# Substitutions in an antibody Fv against an Arm DNA-binding domain-containing protein

The target was an Arm DNA-binding domain-containing protein from Gammaproteobacteria.

Target sequence: MQKSFRFTNSSIKALPANTDTKSTELEVSDTEVIGLKCLSGRTGNKRFLLRYTFHGTKKSISIGRFPEIDVGTARQIARRHKEAIALGNDPKAERDNYRAMPTLSEFFHLTYVPFIKRHKKS

Starting Fv, numbered sequentially along each chain: VH: EVQLVESGGGLVQPGGSLRLSCAASGFSLYDYPINWVRQAPGKGLEWVSWIFEEIEITYYADSVKGRFTISRDNAKNSLSLQMNSLRDEDTAVYYCARDNSEITYTGMDVWGQGTTVTVSS VL: DIQMTQSPSSVSASVGDRVTITCRASQGISKFLAWYQQKPGKAPKFLIYAASKLESGVPSRFSGSGSGTDFTLTISSLQPEDFATYYCLQGFSPRYTFGGGTKVEIK

All structures and binding outcomes were predictions from modelled interfaces, not measurements.

1. VH D99E+I103L, in CDR-H3, was predicted to be highly advantageous. Neither original residue had steady contact with the target. VH E99 formed a hydrogen bond to target S10, plausibly through its longer reach, while VH L103 only grazed target N9. VH P33 and S101 also gained contacts, although VH Y105 lost its bond to target D70 and VL P94 left target A14. Neither substitution could be credited alone, and both were carried forward.

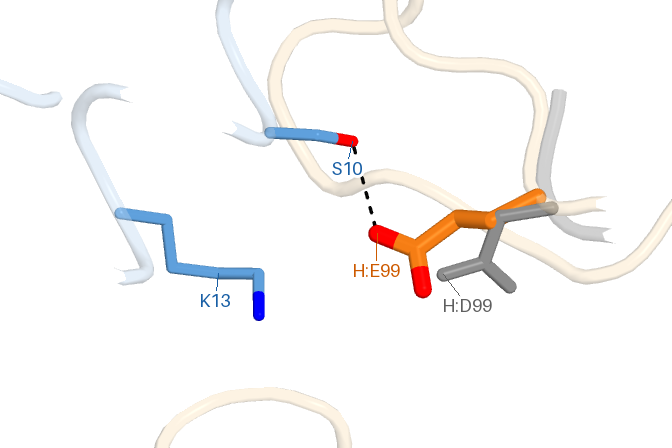
VH D99E with target S10 and K13, showing the old side chain in gray, the new one in orange and target residues in blue. Dashes in these pictures mark polar contacts in a single prediction; the discussion ignores those that don't recur across predictions.

2. With VH Y105I, also in CDR-H3, computed binding went down sharply relative to the best design so far. The tyrosine had rested against target P67, whereas isoleucine found no stable partner, and VH S101 lost its backbone bonds to target N9 and S10. Aromatic rings stack well on proline, and the shorter, branched side chain probably could not provide the same support.

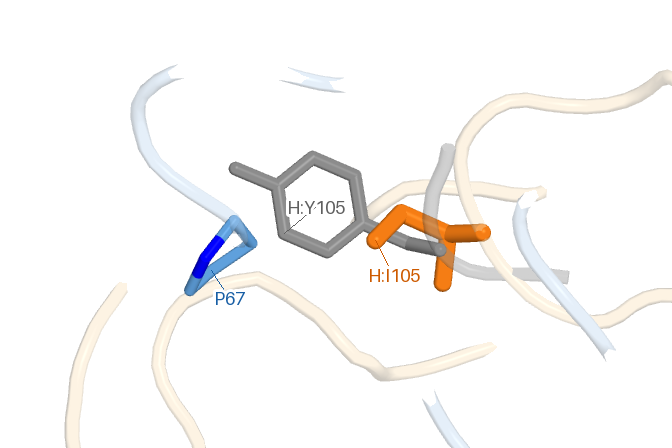
VH Y105I with target P67.

3. The CDR-H2 mutant VH I55K+I57W was far inferior by the score. VH I55 had lain against target F5 and S11 and shared a backbone hydrogen bond with target Q2; lysine merely brushed that glutamine, which VH E56 also released. VH W57 extended its position's contacts from target M1 to F5, S11, A14 and L15. Placing a charge beside a phenyl ring may have outweighed this added packing, but the two effects were not separated.

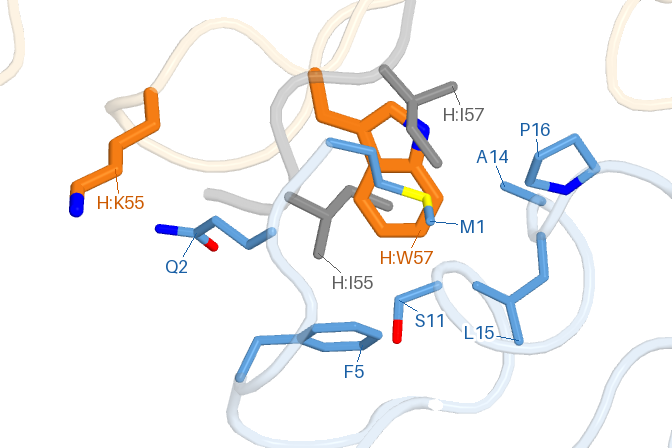
VH I55K+I57W with target M1, Q2, F5, S11, A14, L15 and P16.

4. VH I57F+Y105F, spanning CDR-H2 and CDR-H3, was predicted to be severely damaging. The original residues had touched target M1 and P67, respectively. The mutant could not be placed reliably on the target, so no contacts showed whether the added bulk at VH 57, the missing hydroxyl at VH 105 or both were responsible.

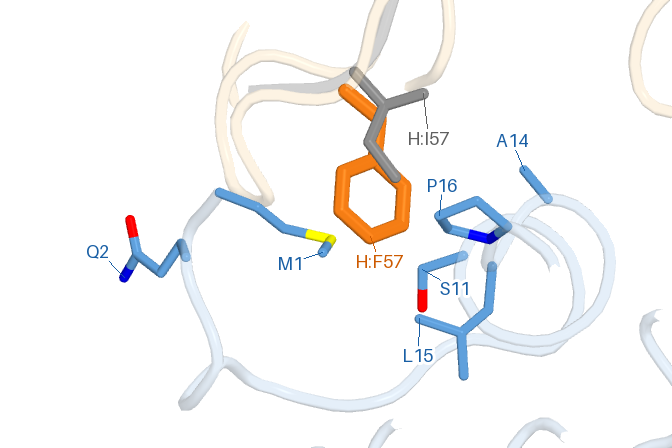
VH I57F with target M1, Q2, S11, A14, L15 and P16.

5. Computed binding fell steeply with VL F32D in CDR-L1. Phenylalanine had packed against target K13 and P67, and aspartate exchanged this for a salt bridge to the lysine. VH T106 gained a hydrogen bond, but VH E56, E99 and T104 lost theirs to target Q2, S10 and D70. A charge pair apparently could not replace the ring's nonpolar surface.

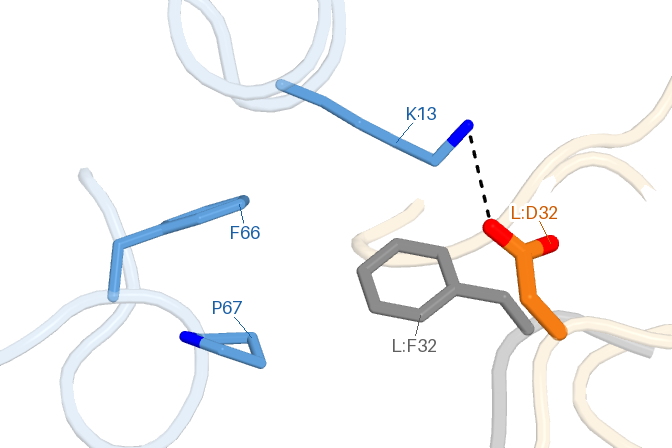
VL F32D with target K13, F66 and P67.

6. VL Y96E, in CDR-L3, was predicted to be tolerated, with little net change. A salt bridge to target K13 replaced the tyrosine's hydrogen bond and packing there, and VH E99 and T106 also bonded to the lysine. These gains may have been offset by losing the salt bridge from VH E102 to target R6 and the backbone bond from VH S101 to target S10. The substitution was not retained.

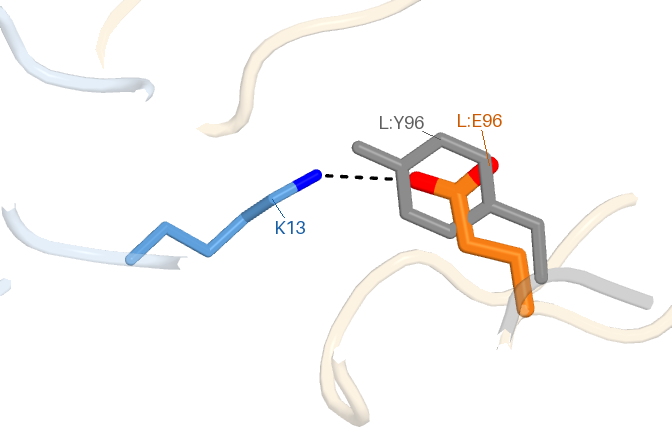
VL Y96E with target K13.

7. VL G91E, in the same loop, left computed binding about level. The glycine backbone had hydrogen-bonded to target K13, which glutamate scarcely reached. VH E99 gained a salt bridge and VH T106 a hydrogen bond to that lysine, while VL Y96 stopped packing against it. The extra acid seemed only to redistribute the lysine's partners and was not kept.

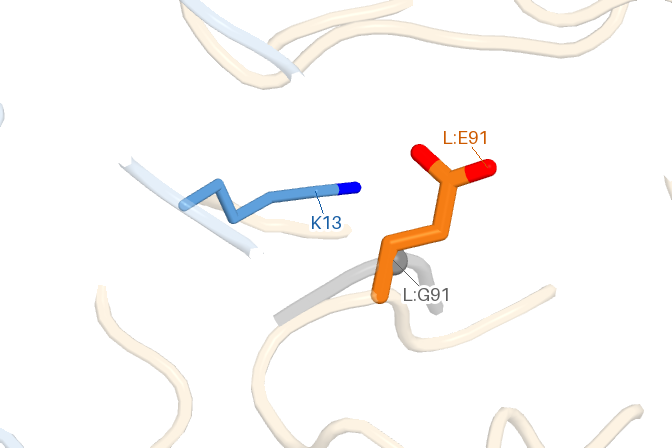
VL G91E with target K13.

8. VH I55D+VL G91D was markedly inferior by the score. The isoleucine had contacted target Q2, F5 and S11, and the glycine target K13, but the mutant's position was too uncertain for contacts to be assigned. As in mutant 3, a charge at VH 55 may have suited the partly nonpolar site poorly, though a cost from the VL aspartate could not be excluded.

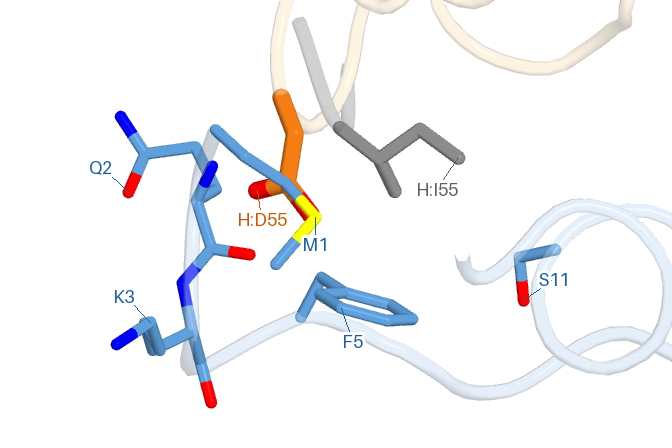
VH I55D, laid onto the earlier design's pose, with target M1, Q2, K3, F5 and S11.

9. With VH I57V in CDR-H2, computed binding went down. Both side chains lay against target M1, so the contacts alone did not explain the decline. Valine is one carbon smaller and may have met the methionine less snugly. Mutant 1 remained the best design so far.

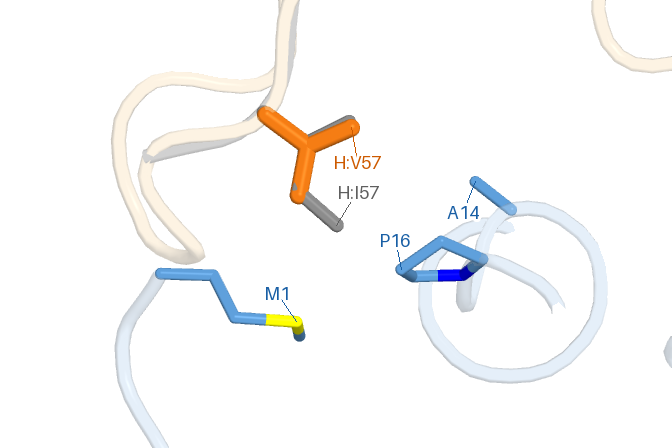
VH I57V with target M1, A14 and P16.

10. VH E54A, also in CDR-H2, was superior by the score. Glutamate had made only glancing contact with target Q2, F5 and R6, and alanine still skimmed the first two. No new interaction accounted for the gain; possibly the carboxylate had been partly shielded from water without a firm bond in return. The substitution was carried forward.

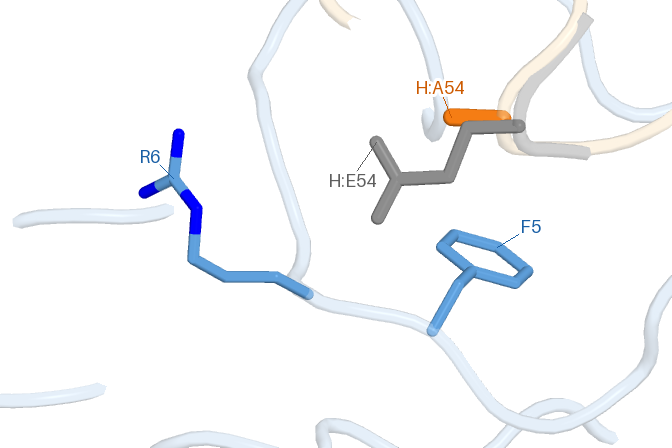
VH E54A with target F5 and R6.

11. VL F32W, in CDR-L1, was predicted to be strongly damaging. Tryptophan preserved the packing against target K13 and P67 and added target F66, but the lysine lost its packing with VH T106 and its hydrogen bond to VL Y96. The larger ring may have disturbed these neighbours. Together with mutant 5, this suggested a site suited to a nonpolar ring of moderate size.

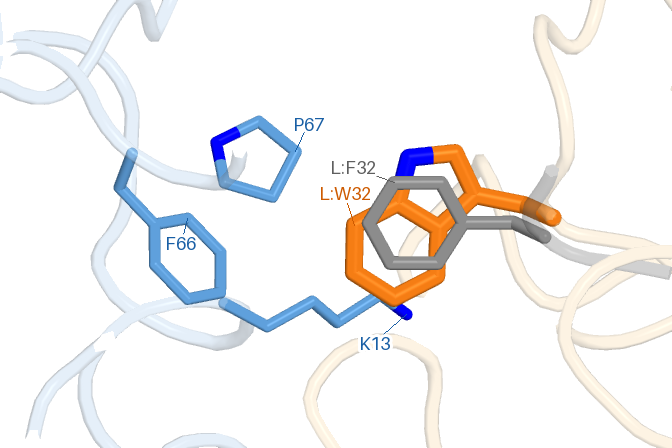
VL F32W with target K13, F66 and P67.

12. Computed binding dropped substantially with VH F52L in CDR-H2. Phenylalanine had sat against target S11, and leucine touched target S10 as well. However, VH E99 lost its hydrogen bond to target S10, and VH T106 its packing against target K13. The flat ring perhaps accommodated the adjacent CDR-H3 better than a branched side chain did.

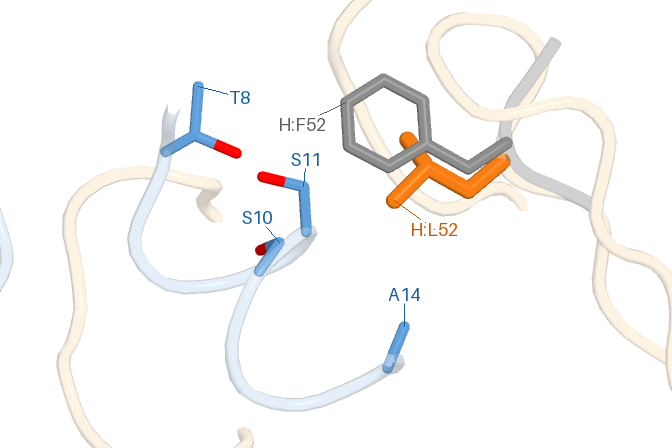
VH F52L with target T8, S10, S11 and A14.

13. VL G91L, in CDR-L3, was predicted to be advantageous. Leucine kept the backbone hydrogen bond to target K13, VH E99 gained a salt bridge to that lysine, and VH S101 exchanged its backbone pairing with target S10 for another hydrogen bond to the same serine. The salt bridge had also appeared in mutant 7 without benefit, so the advantage may have lain in gaining it while preserving the VL 91 backbone bond. This became the best design so far.

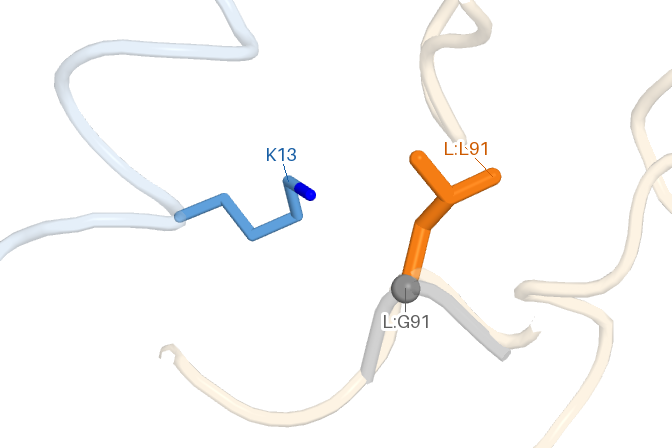
VL G91L with target K13.

14. The CDR-H3 mutant VH S101H+E102N was inferior by the score. Both positions kept their backbone bonds to target N9, and histidine still lay against target T8. Target S10, however, lost its hydrogen bonds to VH 101 and E99, while target A14 lost packing with VH W50 and a bond to VH Y59. Histidine may have been too bulky for the serine's place, but its effect was not isolated.

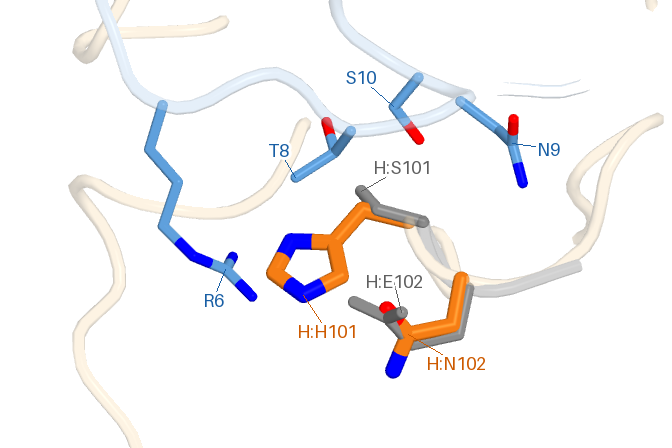
VH S101H+E102N with target R6, T8, N9 and S10.

15. VH T104F, in the same loop, sent computed binding far down. Threonine had nestled against target P67 and D70, hydrogen-bonding to the latter. Phenylalanine additionally reached target N9 and F66 but gave up that bond. VH S101 also lost contact with target T8 and N9, and VH E99 its bond to target S10. The bulky ring probably shifted the loop at the expense of its polar interactions.

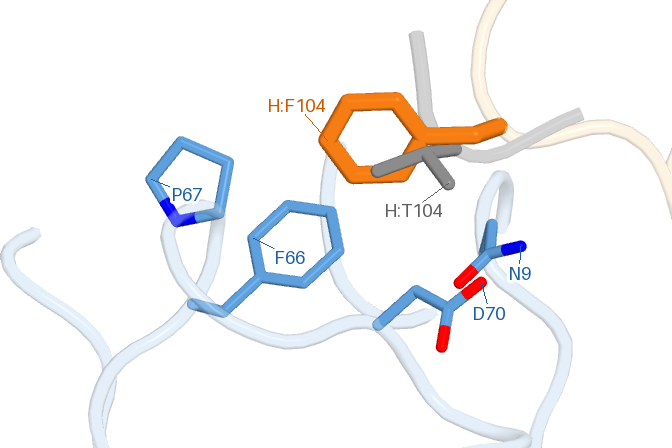
VH T104F with target N9, F66, P67 and D70.

The best design overall was mutant 13, which carried VH E54A+D99E+I103L and VL G91L and was predicted to bind far better than the starting Fv, with a confidently modelled interface.

Final sequence: VH: EVQLVESGGGLVQPGGSLRLSCAASGFSLYDYPINWVRQAPGKGLEWVSWIFEAIEITYYADSVKGRFTISRDNAKNSLSLQMNSLRDEDTAVYYCARENSELTYTGMDVWGQGTTVTVSS VL: DIQMTQSPSSVSASVGDRVTITCRASQGISKFLAWYQQKPGKAPKFLIYAASKLESGVPSRFSGSGSGTDFTLTISSLQPEDFATYYCLQLFSPRYTFGGGTKVEIK

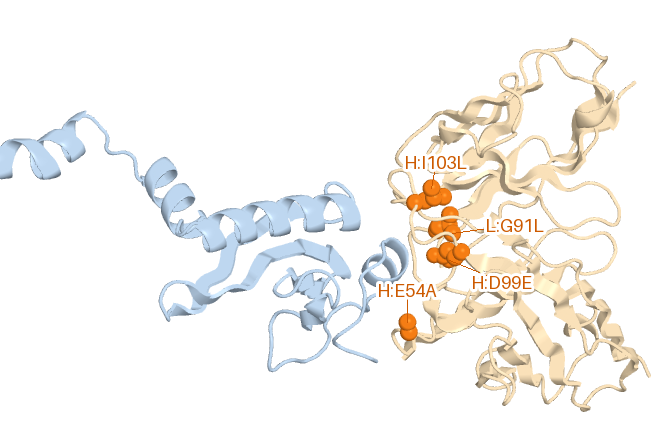
The final complex, with the target in pale blue, the binder in pale orange and side chains that differ from the start as orange spheres.

Overall, the predictions favored a polar network around target N9, S10 and K13, flanked by closely fitted nonpolar contacts. In CDR-H3, this meant glutamate at VH 99 reaching target S10 and K13, backbone bonds to target N9, and small hydroxyl side chains at VH 101, 104 and 106 for target S10, D70 and K13, respectively. That lysine was further held by the backbone of VL 91, where leucine did best, and by a polar partner at VL 96, either tyrosine or glutamate. On one flank, the predictions favored VL F32 and VH Y105 as rings against target P67. On the other, they favored phenylalanine at VH 52 beside target S11, a small neutral residue at VH 54, and isoleucines at VH 55 and 57 against target F5 and M1.

The changes to avoid, by the same predictions, were removal of the rings at VH 52, VH 105 or VL 32, added bulk at VL 32 or VH 104, and shortening of VH 57. Charge at VH 55 and aromatic residues at VH 57 were also suspect, although seen only in double mutants. Extra packing or a new salt bridge generally brought no predicted benefit when existing hydrogen bonds were lost in exchange.